Researcher: This site mixes exposed hydrophobic side chains, largely on strands, with lysines and polar loops. How does a helical minibinder cover the greasy parts while accommodating the charges around them? The target is a BapA/Bap/LapF family prefix-like domain-containing protein from Acinetobacter, possibly just one domain of it.

Target sequence: MKEIQLINKKTKEKIQMNADTVRIDQSSIVKIKISKSDIVQMSQDGTNLILVLRSGERLVVENFYANNHEDLTSSLVIEEQSGTLCG

Starting binder: HQQQQQQAADAARLRFLRNYMQIQLRHARSWLREMARANPEAKEIKDDYMFELLQILAQFQKADSLAAAERAAERFDKVQDEVQELYMDWLSQ

Modelled complex:
């Protein structure tokens, strides 16, 4: 599981969680606390965003692509963990 | 056996980098549009960042080696991090 913050772009509401699957209903910022170097695959599966990590762990953001009917789109923000030499 | 493993690893790495850059470009474009819509004076900054990101993507696509492609992807990531930082700072206001 990873630390995830959902920021609803319309309401600005923030939800903190530790999860490996999250579902969004409105355009949101999905902020994930991981190292970019741990990501080995990023892909779209239907309306879902799939991340596969070096550990074999999968992160799924359900409906990540479903909210593109409006001008605002959902986006992924990667919050690097401290201590990396390459930042 | 070793050649086949190396070729498959290189192809997988290039495929990942391409998908990563395309996904991140869409995010950066959306972020820059949101900021420019809220502050029309930021339009020139938006255009400059988009131009730079698209130039780097073209550099990646024209790379003649994995090392050159990785350098382009690293450059892309640095610029994308700048846009991300601007957006998250803007959003927190």

Modeller: The binder meets it with helices 1 and 3. All structures and effects on binding here are a model's predictions, plausible but unmeasured. Each trial is compared with the parent sequence, meaning the best design up to that point.

Researcher: What happens with isoleucine in place of the binder's Tyr20, on helix 1?

Modeller: It ranks worse, so tyrosine stays. Both side chains rest against target Met42, and binder Met88 gains contact with target Ile29, so the contacts don't explain the drop. Perhaps a flat ring covers this surface better than a short, branched chain.

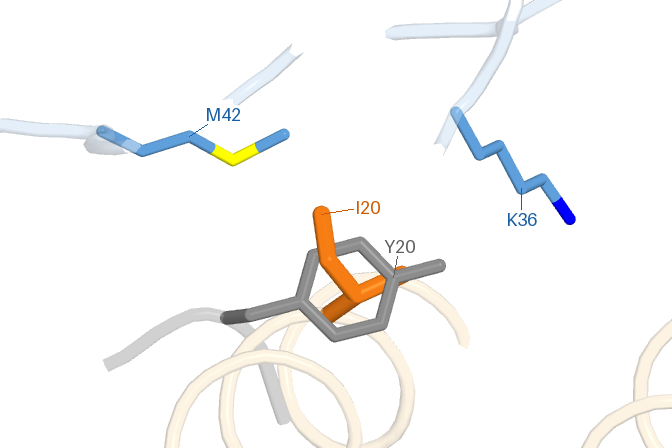
Isoleucine in place of Tyr20 near target Lys36 and Met42, with the old side chain gray, the new one orange and target residues blue. The close-ups each come from a single predicted structure, whose polar contacts are dashed; the text follows the consensus of the predictions, so the two can differ.

Researcher: And arginine in place of Trp31, further along that helix?

Modeller: Computed binding goes down sharply, and the substitution is dropped. Tryptophan hydrogen-bonds to target Ser75 and lies against both it and Val77. With arginine, the binder cannot be placed reliably. A flexible, charged chain probably cannot match a ring that supplies both broad coverage and a hydrogen-bond donor.

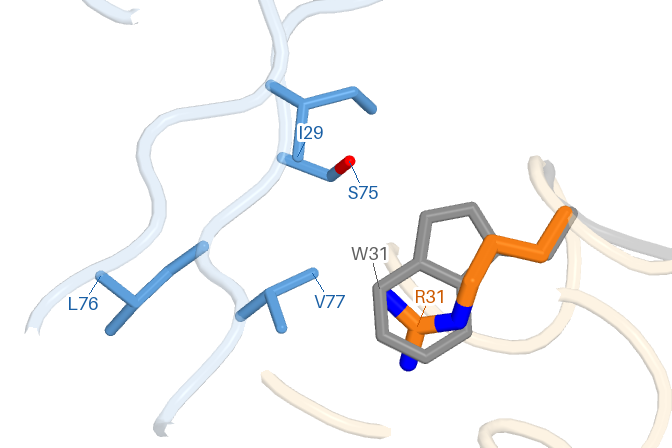
Arginine in place of Trp31, laid onto the earlier pose, with target Ile29, Ser75, Leu76 and Val77.

Researcher: What about lysine in place of Glu34, also on helix 1?

Modeller: That ranks far worse and is discarded. The glutamate forms a salt bridge with target Lys9, whereas the variant's position on the target is uncertain. Reversing the charge presumably turns attraction into repulsion.

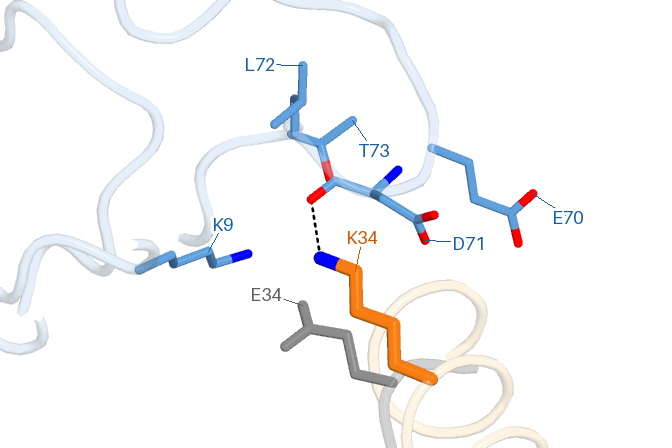
Lysine in place of Glu34, with target Lys9, Glu70, Asp71, Leu72 and Thr73.

Researcher: On helix 3, how does tryptophan in place of Tyr87 fare?

Modeller: It ranks worse, leaving the parent sequence unchanged. Tyrosine sits against target Ile29, but tryptophan meets target Lys9 instead, and the pose shifts. Binder Gln24 and Gln80 gain hydrogen bonds to the backbone of target Leu76, while binder His27 loses that leucine and binder Asp81 loses its salt bridge to target Lys36. The larger ring may not fit the original arrangement.

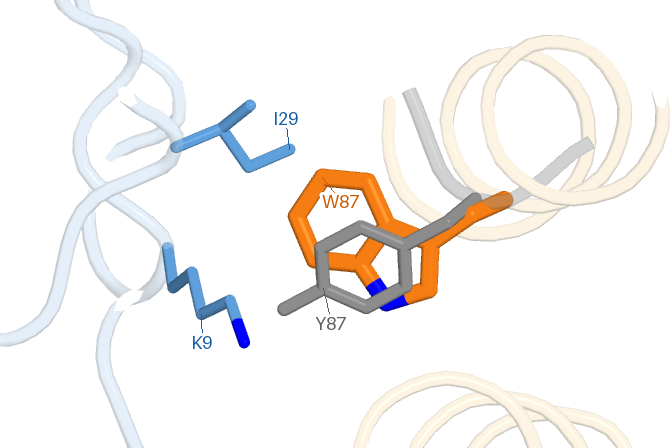
Tryptophan in place of Tyr87, with the old binder laid onto the new pose, near target Lys9 and Ile29.

Researcher: What does leucine in place of Asp77, on the same helix, do?

Modeller: Computed binding goes down, so aspartate remains. It lies against target Lys36 and forms a salt bridge with it, while leucine only grazes that residue. The lysine seems to prefer a polar neighbour.

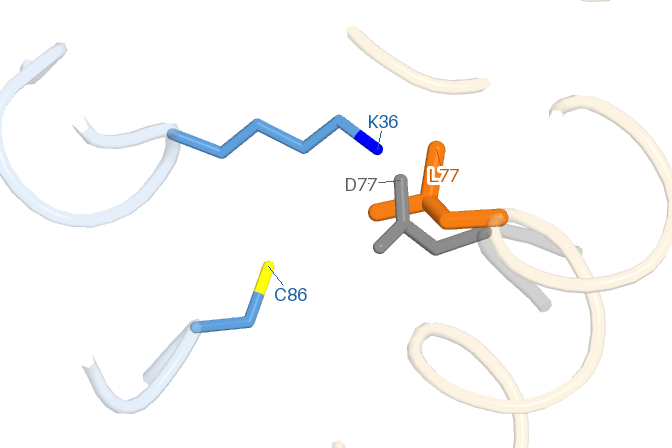
Leucine in place of Asp77, with target Lys36 and Cys86.

Researcher: And phenylalanine in place of Ile23, on helix 1?

Modeller: This ranks better and becomes the parent sequence. Isoleucine reaches only target Met42, whereas the ring also meets Leu49, Phe64 and Leu76. Binder Met88 picks up target Ile29 too. The likely benefit is filling a hydrophobic hollow that the shorter side chain leaves partly empty.

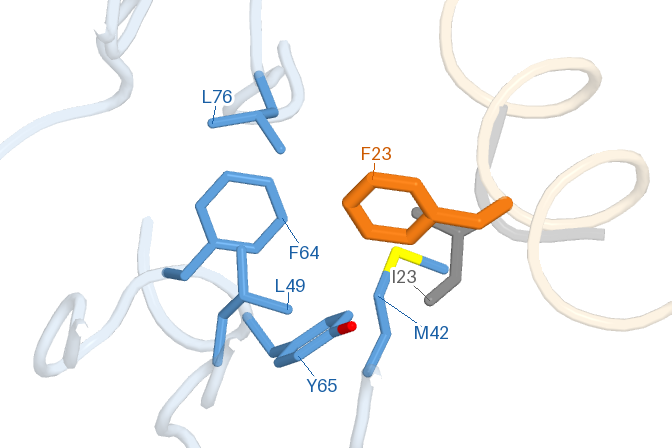
Phenylalanine in place of Ile23, with target Met42, Leu49, Phe64, Tyr65 and Leu76.

Researcher: How about arginine in place of Gln84, on helix 3?

Modeller: It ranks worse, and glutamine is retained. Either residue leans on target Val77, so the contacts offer no clear explanation. A longer, charged side chain may be harder to accommodate beside that valine.

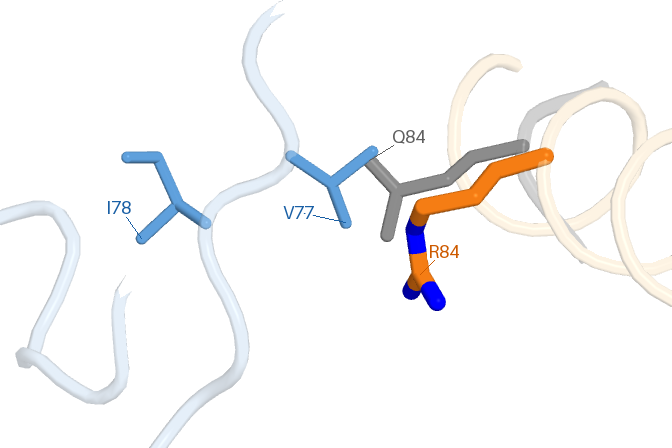
Arginine in place of Gln84, with target Val77 and Ile78.

Researcher: What comes of phenylalanine in place of Tyr20?

Modeller: Computed binding goes up, and the substitution joins Phe23 in the parent sequence. The ring keeps target Met42 and adds Ile39. Elsewhere, binder Gln80 gains a hydrogen bond to target Lys36 and binder Met88 meets target Val77, though binder Leu91 loses target Lys12. Together with the isoleucine result, this suggests a preference for an aromatic ring without a polar tip.

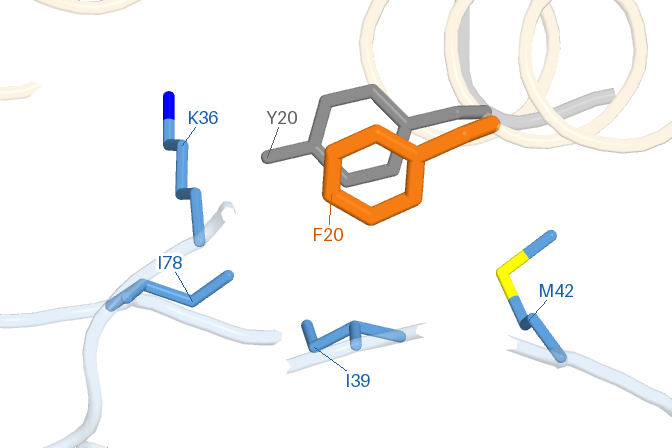
Phenylalanine in place of Tyr20, with target Lys36, Ile39, Met42 and Ile78.

Researcher: And tyrosine in place of Phe23?

Modeller: It ranks far worse, so Phe23 stays. Tyrosine keeps target Met42 and hydrogen-bonds to Tyr65, but gives up Leu49, Phe64 and Leu76. The pose shifts, and despite some new contacts, the salt bridges from binder Glu34 to target Lys9 and from binder Asp81 to target Lys36 disappear. Burying a hydroxyl without a partner is costly, which may drive the ring out of the hollow.

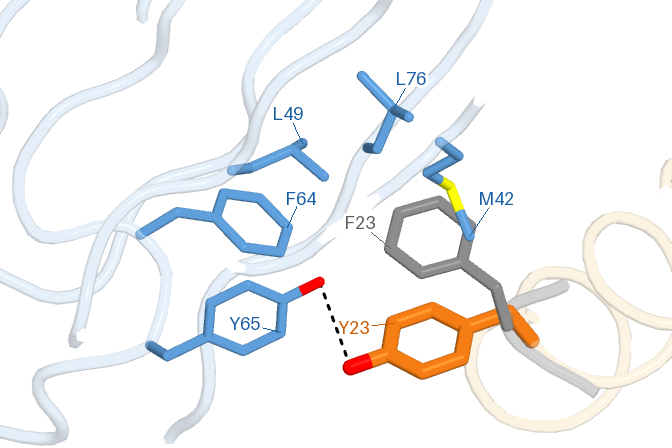
Tyrosine in place of Phe23, with target Met42, Leu49, Phe64, Tyr65 and Leu76.

Researcher: What about asparagine in place of Phe16 together with lysine in place of Arg37, both on helix 1?

Modeller: The pair ranks worse, and neither is kept. Phenylalanine covers target Ile39, Val40 and Gln41, while asparagine just brushes Val40. Arginine's salt bridge to target Asp71 dwindles to a glancing contact with lysine, and binder Gln80 loses its hydrogen bond to target Lys36. Either substitution could be responsible, or both.

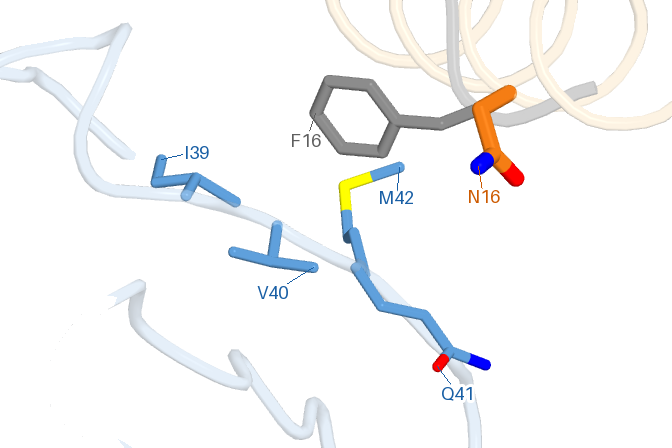
Asparagine in place of Phe16, with target Ile39, Val40, Gln41 and Met42.

Researcher: How does leucine in place of Asp77 fare in the current parent sequence?

Modeller: Computed binding goes down here too, and leucine is set aside. It now touches target Leu85, but that hydrophobic contact apparently fails to repay the lost contact and salt bridge with target Lys36.

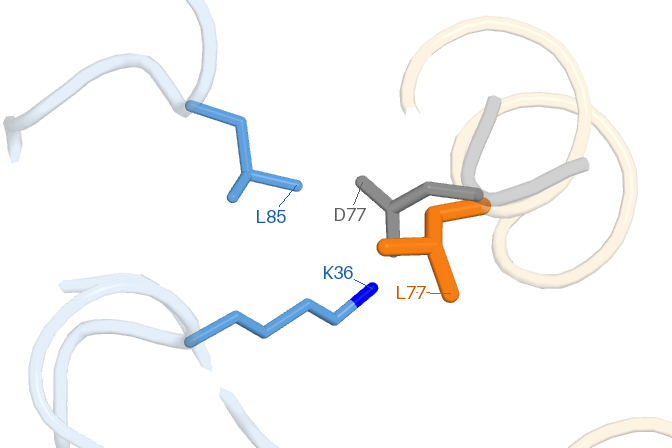
Leucine in place of Asp77, with target Lys36 and Leu85.

Researcher: And asparagine in place of Asp77 with phenylalanine in place of Leu91, both on helix 3?

Modeller: Together they rank better, and both enter the parent sequence. Asparagine stays against target Lys36 without the salt bridge. Where leucine meets only target Ile29, phenylalanine also reaches Ile7, Lys9 and Lys12, plausibly using the lysines' hydrocarbon stems. Binder Phe20 and Gln24 also gain contact with target Lys36, the glutamine through a hydrogen bond. The wider coverage could help, but neither substitution can be credited alone.

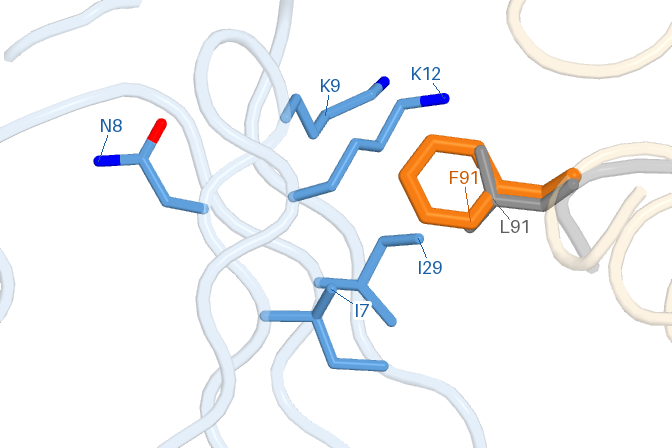
Phenylalanine in place of Leu91, with target Ile7, Asn8, Lys9, Lys12 and Ile29.

Researcher: With those installed, what does tyrosine in place of Phe20 do?

Modeller: It ranks worse, so phenylalanine remains. Tyrosine holds on to target Ile39 and Met42 but loses Lys36, as do binder Gln24 and Asn77. The hydroxyl may disturb how these side chains gather around the lysine.

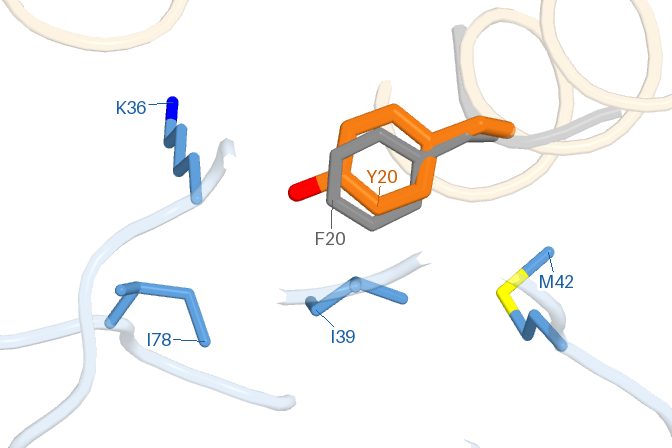
Tyrosine in place of Phe20, with target Lys36, Ile39, Met42 and Ile78.

Researcher: What about glutamine in place of Asn19, on helix 1?

Modeller: Computed binding is about the same, and the parent sequence keeps asparagine. That residue hardly reaches target Met42, while the longer glutamine rests against it and hydrogen-bonds to its backbone. However, binder Gln80 loses its hydrogen bond to target Lys36, so gain and loss may cancel.

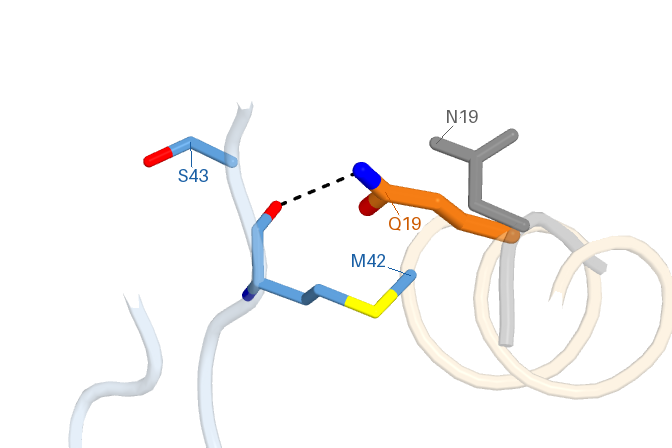
Glutamine in place of Asn19, with target Met42 and Ser43.

Researcher: And leucine in place of Phe16?

Modeller: Computed binding goes down steeply, and Phe16 stays. Leucine retains target Val40 but loses Ile39 and Gln41. Binder Phe23 also leaves target Phe64 and Leu76 and touches Ser43, while hydrogen bonds elsewhere rearrange. Since asparagine also covers less here, I infer that the ring's breadth matters, perhaps by keeping helix 1 seated.

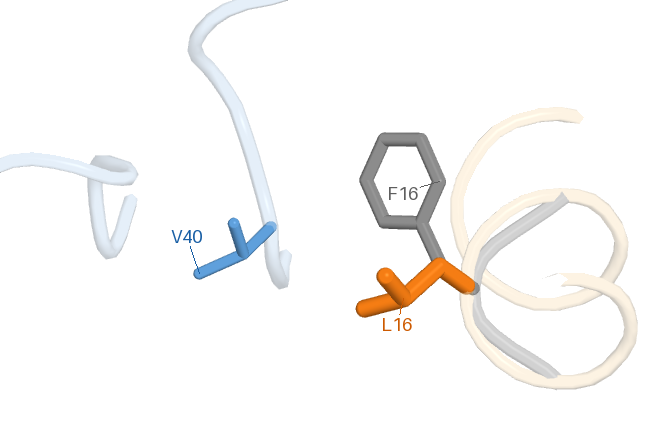
Leucine in place of Phe16, with the old binder laid onto the new pose, near target Val40.

Researcher: How does glutamine in place of Ser30, on helix 1, compare?

Modeller: It ranks about level and is not adopted. Serine hydrogen-bonds to target Thr73, whereas glutamine only skims Glu70, Asp71 and Thr73. The backbone of binder Phe91 gains a hydrogen bond to target Lys12. Serine's bond seems dispensable, or its loss is offset.

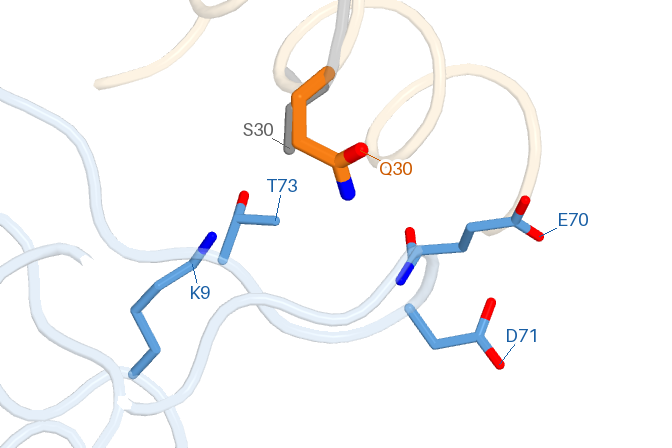
Glutamine in place of Ser30, with target Lys9, Glu70, Asp71 and Thr73.

Researcher: What happens with tyrosine in place of Met88, on helix 3?

Modeller: It ranks worse, so methionine stays. Methionine lies against target Ile29 and Val77. Tyrosine trades these for Ile7, Lys31 and a hydrogen bond to Gln5, and binder Phe91 again gains its backbone bond to target Lys12. A flexible, nonpolar chain probably fits the original patch better.

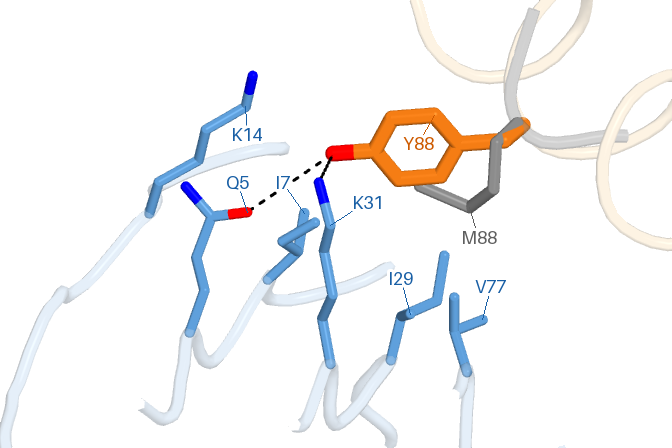
Tyrosine in place of Met88, with target Gln5, Ile7, Lys14, Ile29, Lys31 and Val77.

Researcher: Which design is best overall?

Modeller: The one carrying Phe20, Phe23, Asn77 and Phe91. It ranks far better than the starting binder, and its interface is predicted with confidence.

Final binder: HQQQQQQAADAARLRFLRNFMQFQLRHARSWLREMARANPEAKEIKDDYMFELLQILAQFQKADSLAAAERAAERFNKVQDEVQELYMDWFSQ

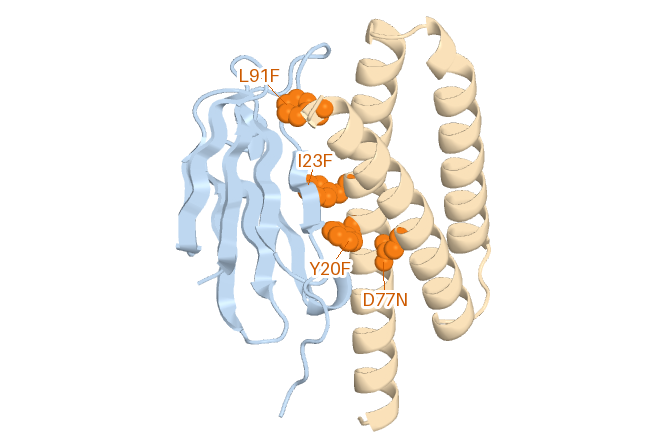
The whole final complex, with the target pale blue, the binder pale orange and side chains that differ from the start as orange spheres.

Researcher: So what does this target want from a binder?

Modeller: The predictions favor phenylalanines along helix 1: at binder position 16 over target Ile39, Val40 and Gln41, at 20 beside target Lys36, Ile39 and Met42, and at 23 among target Met42, Leu49, Phe64 and Leu76. They also favor binder Trp31 against target Ser75 and Val77, and an acidic residue at 34 facing target Lys9.

On helix 3, they favor retaining Gln84, Tyr87 and Met88 over the target's Val77 and Ile29 patch, with polar residues around target Lys36. Binder Phe91 and Asn77 are supported only as a pair, while positions 19 and 30 look tolerant of glutamine.

The predictions argue against hydroxyls on the rings at binder positions 20 and 23, smaller aliphatic chains at 16, 20 and 23, positive charges at 31, 34 and 84, leucine at 77, and bulkier residues at 87 and 88. Here, a new hydrogen bond does not appear to make up for lost hydrophobic contact.